The starting design is a 67-residue minibinder that lays one strand along the edge of a β-sheet in its target, a thiamine-binding protein domain-containing protein from the fungal family Kickxellaceae. The binder's helix lies next to that strand, against a helix of the target. No measurements stand behind what follows; every structure and every effect is predicted.

Target sequence: MYVSGEIQIVPIGADVSFTRYIAKVKTILDASGLQHTMHDSGTNFQGDFALVTRVTEECMQSVMDNGAPRVLCYLKLGARTDKEYAKELPAAEKVKKYLDQQQQEQ

Starting design: MIFRQNGLRAIIDVRPAYDPDDPEVTPYLTLDLEDLEDPSPDERRAAVRGAMALAYREMDAVLRARQ

Computed backbone of the complex, before any changes:
Amino acid sequence: MYVSGEIQIVPIGADVSFTRYIAKVKTILDASGLQHTMHDSGTNFQGDFALVTRVTEECMQSVMDNGAPRVLCYLKLGARTDKEYAKELPAAEKVKKYLDQQQQEQ
Amino acid sequence: MIFRQNGLRAIIDVRPAYDPDDPEVTPYLTLDLEDLEDPSPDERRAAVRGAMALAYREMDAVLRARQ
């Protein structure tokens, strides 16, 4: 099952800034091969469900390994039967393509 | 639904789109992992996999019902 969505990792009870934990999360995402875009509220992604599962496991375990006694993970997932998500452009790329086309028409 | 294993509590809310003509399924998961029972790293990963597998089965069931 191919999915798109957003993941947010929230360490709880840690003595260090979230930046340290989020840097670990970014490293895991970059190494995984999962298509993703990190932003201020979390990370948008697109990929196979099995890969998303592995990334989620690794991210949550990394937070625990780095000293947080508790971690919250918020996942929003989306799957469809009428489209092949893997062949669709990410929403941000669709918007960029639209804007580029408007500039060419001027 | 609620899933609990090895210090993980997961709330899994899998529902079809409000519009019955929209084939999208949008599950929301809250995964809350706390080191209360001192589980091994392998046990923590297994708990997360279990919650995700449950979400997968629910998503698949909804998608099949809308086909």
């Amino acid at each position: 099952m191919y999915v798109s969505g957003e993941i947010q990792i929230v360490p709880i009870g840690a003595d260090v800034s979230f930046t340290r934990y989020i840097a670990k999360v970014k490293t895991i995402l970059d190494a995984s091969g999962l298509q993703h875009t990190m932003h201020d509220s979390g990370t948008n992604f697109q990929g196979d469900f099995a890969l998303v599962t592995r990334v989620t496991e690794e991210c949550m375990q990394s937070v625990m390994d780095n000293g947080a006694p508790r971690v919250l993970c918020y996942l929003k997932l989306g799957a469809r039967t009428d489209k092949e998500y893997a062949k669709e452009l990410p929403a941000a790329e669709k918007v960029k393509k639209y804007l580029d086309q408007q500039q060419q028409e001027q | 639904m609620i899933f609990r294993q090895n210090g993980l509590r997961a709330i899994i809310d899998v529902r079809p789109a409000y519009d019955p003509d929209d084939p999208e399924v949008t599950p929301y998961l809250t995964l809350d992992l706390e080191d209360l029972e001192d589980p091994s790293p392998d046990e923590r990963r297994a708990a997360v996999r279990g919650a995700m597998a449950l979400a997968y089965r629910e998503m698949d069931a909804v998608l099949r019902a809308r086909q």

Binder residues V25, P27, L29, L31, L33 and D35 form a ladder of backbone hydrogen bonds with the target, running from A79 down to P69. The binder's L31 and L33 rest on the target's M60, while its helix covers the target's F49 and M1 and makes a salt bridge from R49 to the target's E57. Substitutions always refer to the binder, and each variant is built on the running best.

The D35F and Y56H variant is a keeper, predicted to bind the target better than the start. D35 touches the target's M64, whereas F35 lies against both M60 and M64, and an aromatic ring plausibly suits those greasy methionines better than a carboxylate does. H56 keeps the tyrosine's contacts with the target's M1 and F49. The pose also shifts, sliding the strand pairing by two residues: the binder's L29 now pairs with L77, L31 with L75, and F35 with V71. The gain could come from either substitution or the new alignment, and this design becomes the running best.

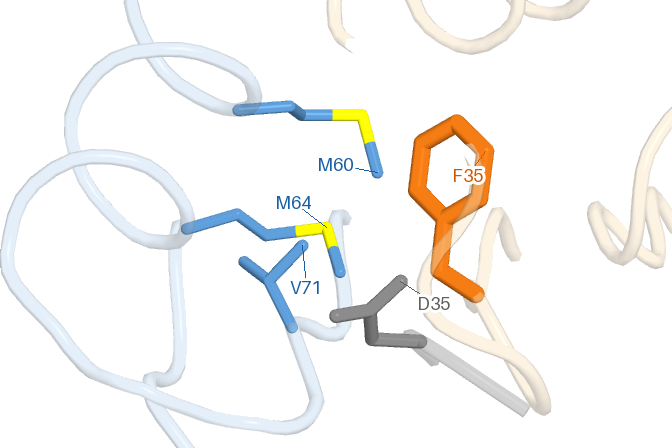
D35F near the target's M60, M64 and V71, with the old binder laid onto the new pose; in close-ups the old side chain is gray, the new one orange and target residues blue. Throughout, dashed lines are the polar contacts of just the one model drawn; the text counts only contacts that most of the models share.

Going by the prediction, E24H, L31M and P41Y probably leave the binder holding the target more tightly. Y41 keeps the proline's backbone hydrogen bond to the target's Q61 and adds packing against it, which may help. M31 stays on the target's L75 but gives up L77, now touched by the binder's Y28. Position 24 goes from grazing the target's E84 to having no steady partner. All three substitutions are carried forward, with the credit undivided.

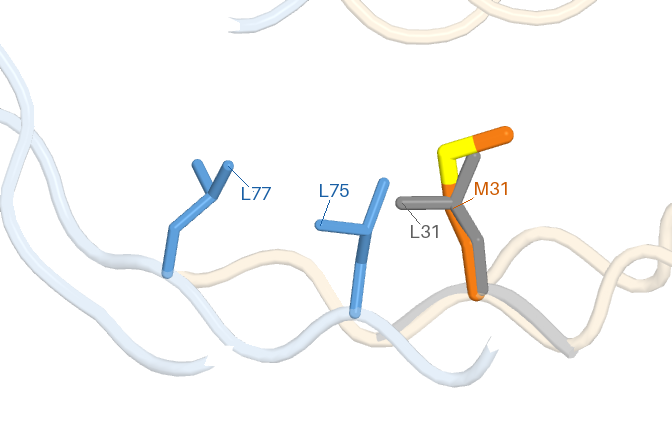
L31M beside the target's L75 and L77.

For predicted binding, L33F, F35M and L63M together are strongly detrimental. F33 adds the target's T56 to the leucine's contacts with M60 and C73, and M63 reaches beyond T81 to M1 and A79. But M35 keeps only M64 of the phenylalanine's packing partners, losing M60 and V71, and the binder's M31 comes off L75. Thinner cover on this hydrophobic patch may outweigh the additions, and the running best stays.

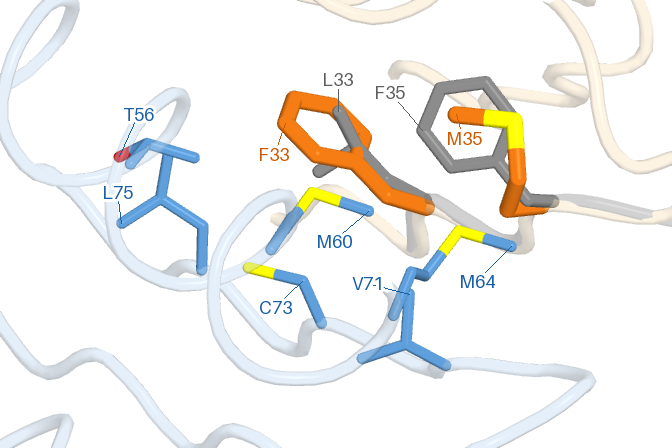
L33F and F35M among the target's T56, M60, M64, V71, C73 and L75.

Applied to the running best, D22N, R44N and H56R are predicted to disfavor binding heavily. N22 loses the aspartate's salt bridge to the target's R80. R44 packs along the target's Q61 and M64 and pairs with D65, while the shorter, neutral N44 retains only the hydrogen bond to Q61. R56 touches M1 and F49 just as histidine does, so the lost charge pairs are the likelier culprits.

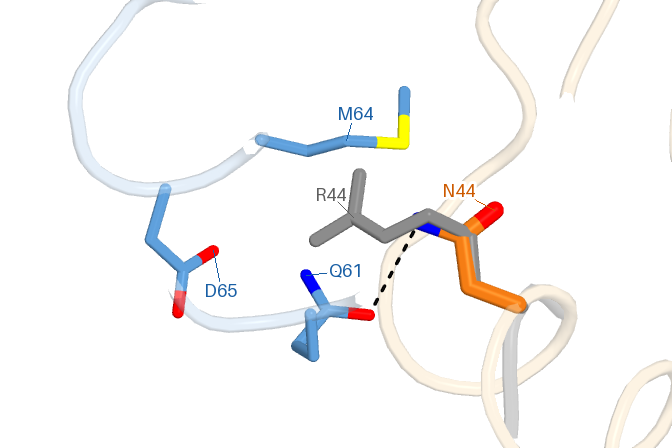
R44N near the target's Q61, M64 and D65.

The binder bearing L29I, E34K and D38H is expected to engage the target far less tightly than the running best does. K34 replaces a salt bridge to the target's R70 with a contact between like charges, and H38 loses the aspartate's touch on M64. The pose shifts too, with I29 pairing with and packing on the target's L75 in place of L77. Charge repulsion is a plausible contributor, though it cannot be separated from the other changes.

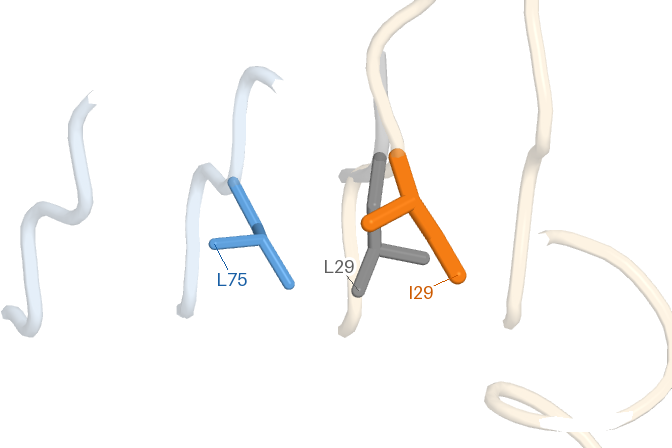
L29I by the target's L75, with the old binder laid onto the new pose.

Basically, E34W, R44L and H56F push predicted binding downward. W34 stays on the target's L72 but has no salt bridge to R70. L44 still touches Q61, without arginine's hydrogen bond, its reach to M64 or its pairing with D65. F56 keeps the contacts with M1 and F49. This stretch of the target's helix is rich in polar groups, which leucine seems poorly equipped to meet.

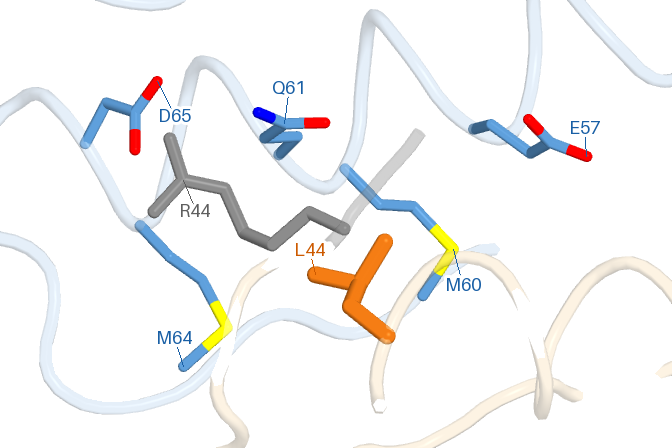
R44L facing the target's E57, M60, Q61, M64 and D65.

The E34W, Y41N and A55M variant is one to drop, with much worse predicted binding. W34 again keeps the target's L72 and gives up the R70 salt bridge. N41 still touches and hydrogen-bonds to Q61, but the binder's R44 loses its own bond to that residue. M55 reaches the target's F49 and L77, where alanine only brushed F49, and the binder's L29 comes off L77. The larger side chain may crowd its neighbors, although the contacts single out no cause.

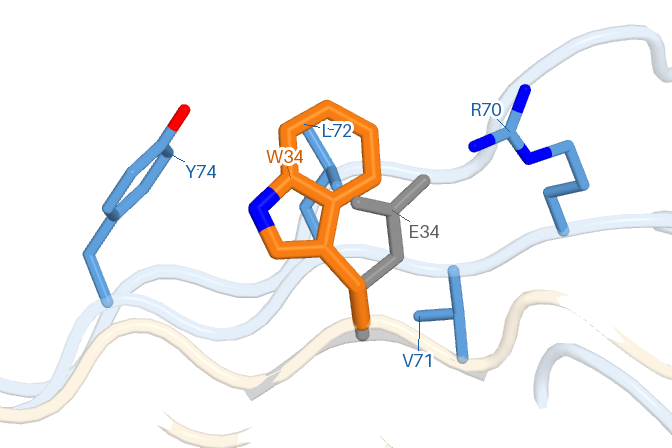
E34W alongside the target's R70, V71, L72 and Y74.

P39V and Y41A probably leave the binder attached less tightly, according to the prediction. Neither proline nor valine at 39 has a steady partner on the target. A41 only skims the target's Q61, where tyrosine offers packing and a backbone hydrogen bond, and the binder's D38 leaves M64. Position 41 appears to benefit from a side chain long enough to lie against the target's helix.

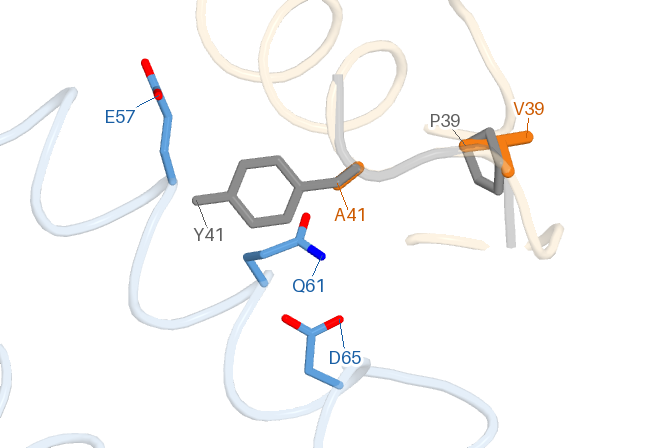
Y41A and P39V, with the target's E57, Q61 and D65.

For binding to the target, D32E and E34P are predicted to be highly detrimental. E32 moves from the target's Y74 to L72. P34 loses both the R70 salt bridge and the L72 contact, and merely brushes V71. Proline has no backbone NH and restricts the chain's shape, so here it may distort the paired strand. Consistent with that, the binder's P27, farther along, loses its backbone bond to A79.

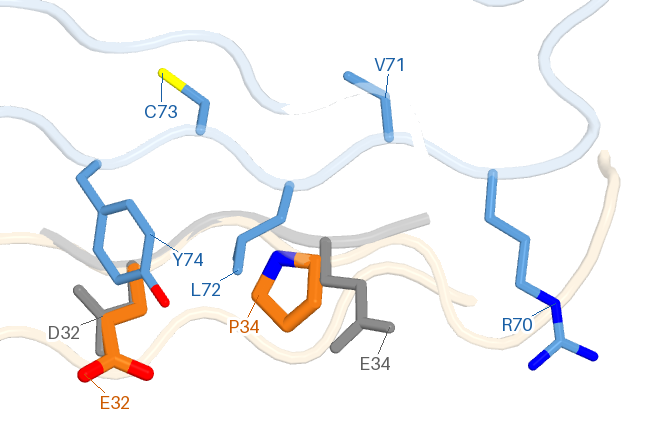
E34P and D32E opposite the target's strand from R70 to Y74.

Made on the running best, L8N, L36R and Y41F sharply disfavor binding in the model. F41 still lies against the target's Q61 but lacks the backbone hydrogen bond. N8 loses leucine's faint contact with M60, and R36 hovers near M64, P69 and the like-charged R70. These modest changes hardly explain so large a drop. One possibility is that a polar residue at 8 unsettles the binder's own core.

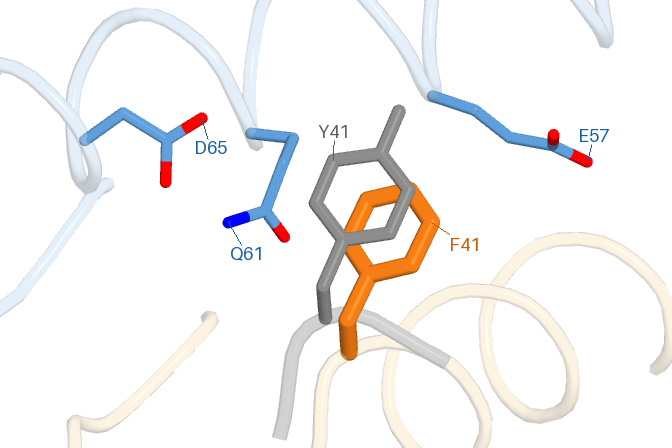
Y41F near the target's E57, Q61 and D65.

The binder bearing T30W and L33W is predicted to grip the target less tightly than the running best does. W30 gains the target's Y74, where threonine only grazed L75 and K76. W33 keeps M60 but loses both the packing and the backbone hydrogen bond with C73. Tryptophan may be too bulky to sit between the target's helix and sheet while leaving the strands paired.

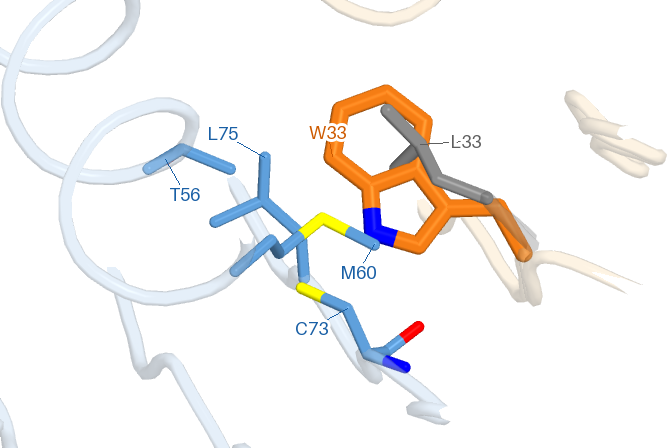
L33W among the target's T56, M60, C73 and L75.

Basically, L8I, Y28M and L29Y send computed binding steeply downward. M28 adds the target's K76 to its contact with L77, and I8 loses a marginal touch on M60. Y29 keeps the backbone bond to L77 but no longer packs against it, and the pairing with A79 passes from the binder's P27 to T26. A rigid ring may fit this spot less well than leucine, though the other substitutions could share the blame.

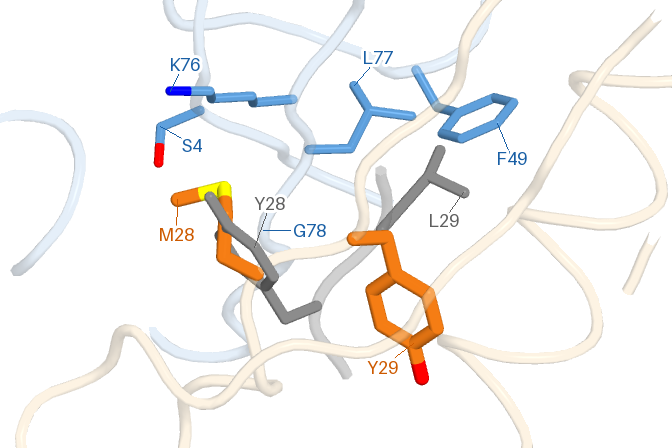
Y28M and L29Y with the target's S4, F49, K76, L77 and G78.

The L29N and E37A variant is also set aside, as it is predicted to bind worse. N29 holds the backbone bond to the target's L77 but loses the side-chain packing, and the binder's Y28 comes off L77 as well. Position 37 only grazes M64, before and after. The likelier cause is a small polar amide taking leucine's place beside a hydrophobic partner.

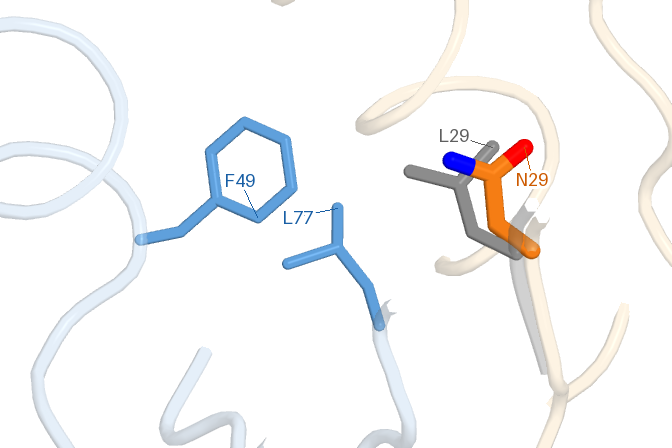
L29N beside the target's F49 and L77.

In the prediction, Y28L and Y41K probably leave the binder holding on about as tightly as before. K41 preserves tyrosine's packing and backbone bond with the target's Q61 and adds a salt bridge to D65, so an aromatic ring seems dispensable here. L28 trades packing against L77 for a backbone bond to it, while the binder's T26 and P27 let go of A79. Gains and losses may cancel, and the running best is unchanged.

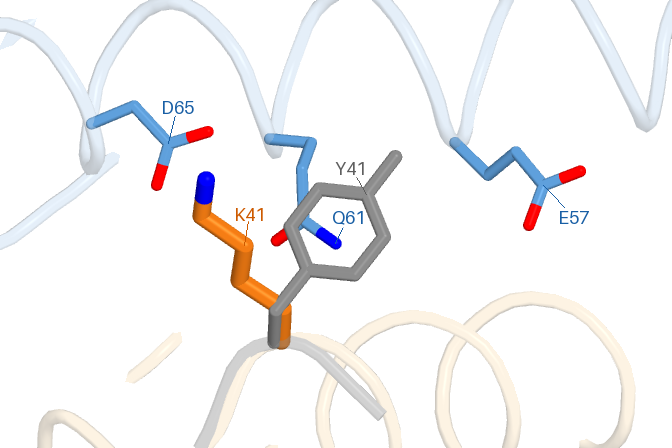
Y41K facing the target's E57, Q61 and D65.

For predicted binding, the combination of L29Y, D32E and E37L is very detrimental. Y29 once more keeps its backbone bond to the target's L77 without leucine's packing. E32 adds a hydrogen bond to Y74 and a contact with L72, while L37, like the glutamate, scarcely meets M64. Backbone bonds to the target's A79 and Q61 disappear. The repeat strengthens the suspicion that tyrosine fits poorly at 29, without isolating it.

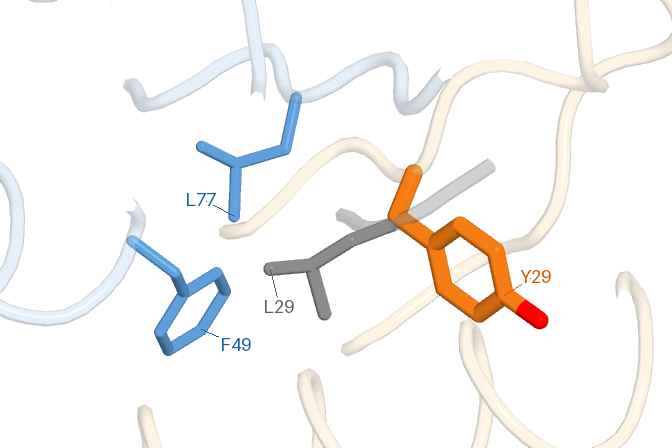
L29Y next to the target's F49 and L77.

Applied to the running best, H56R and L63M are roughly binding-neutral in the model, and neither is adopted. R56 covers the target's M1 and F49 as histidine does, and M63 exchanges leucine's packing on T81 for light touches on M1 and T81. Both positions seem tolerant, which suggests that the earlier large losses involving these substitutions came mainly from the changes accompanying them.

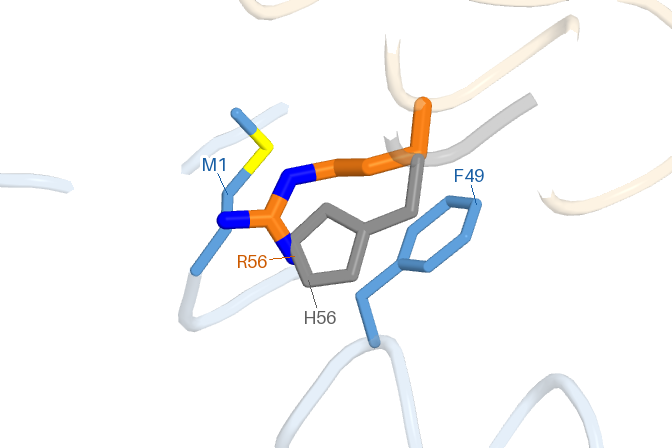
H56R against the target's M1 and F49.

The binder bearing P27I, E34W and P39V is predicted to engage the target more tightly than the running best does. The pose shifts, and the strand returns to its starting alignment: I27 pairs with the target's L77 where proline paired with A79, and the binder's V25 and P23 make backbone bonds to A79 and T81. Isoleucine favors strands and supplies the NH that proline lacks, which may make for a more regular sheet. W34 lies against the target's R70 in place of the salt bridge, a pairing that suits an aromatic ring, and V39 still has no steady partner. E34W and P39V both appeared in weaker variants, which points toward P27I or the combination, though P27I is never tested alone. All three are kept.

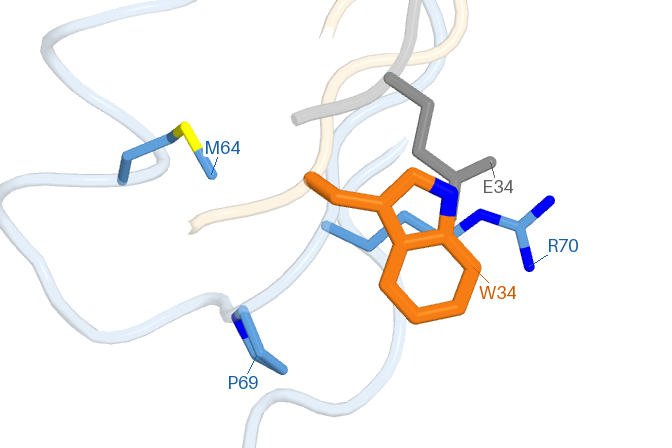
E34W near the target's M64, P69 and R70, with the old binder laid onto the new pose.

That variant is the overall best, with a confidently modelled interface and far better predicted binding than the start. It carries E24H, P27I, L31M, E34W, D35F, P39V, P41Y and Y56H.

Final design: MIFRQNGLRAIIDVRPAYDPDDPHVTIYLTMDLWFLEDVSYDERRAAVRGAMALAHREMDAVLRARQ

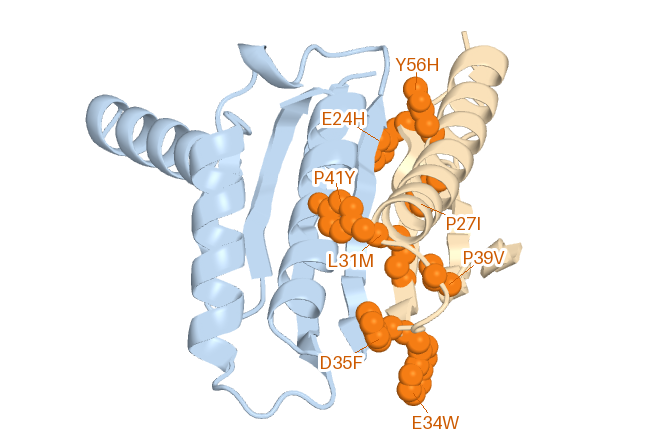
The whole final complex, with the target pale blue, the binder pale orange and the side chains that differ from the start as orange spheres.

The predictions favor, first, a long and regular strand paired with the target from P69 to T81, anchored through binder positions 23, 25, 27, 29, 31, 33 and 35. The side chains facing the target's L75, C73, M60 and M64 should be hydrophobic and well sized: leucine at 29 and 33, methionine at 31 and phenylalanine at 35. Isoleucine works at 27, and tryptophan at 34 can cover the target's R70 in the final alignment.

Around that strand, the favored design meets charge with charge, placing D22 by the target's R80, D32 by R70, and R45 and R49 by E57. The target's Q61 is best served by arginine at 44 and a long side chain, such as tyrosine or lysine, at 41. The binder's M52, H56, M59 and L63 cover the surface from the target's F49 and M1 to T81, with some latitude at 56 and 63.

The changes to avoid, each seen only in combination, are proline or lysine at 34, aromatic bulk at 33, replacing the leucine at 29, and shortening 41 or 44. Because this strand can slide along the target, any substitution is best judged in the alignment it actually produces.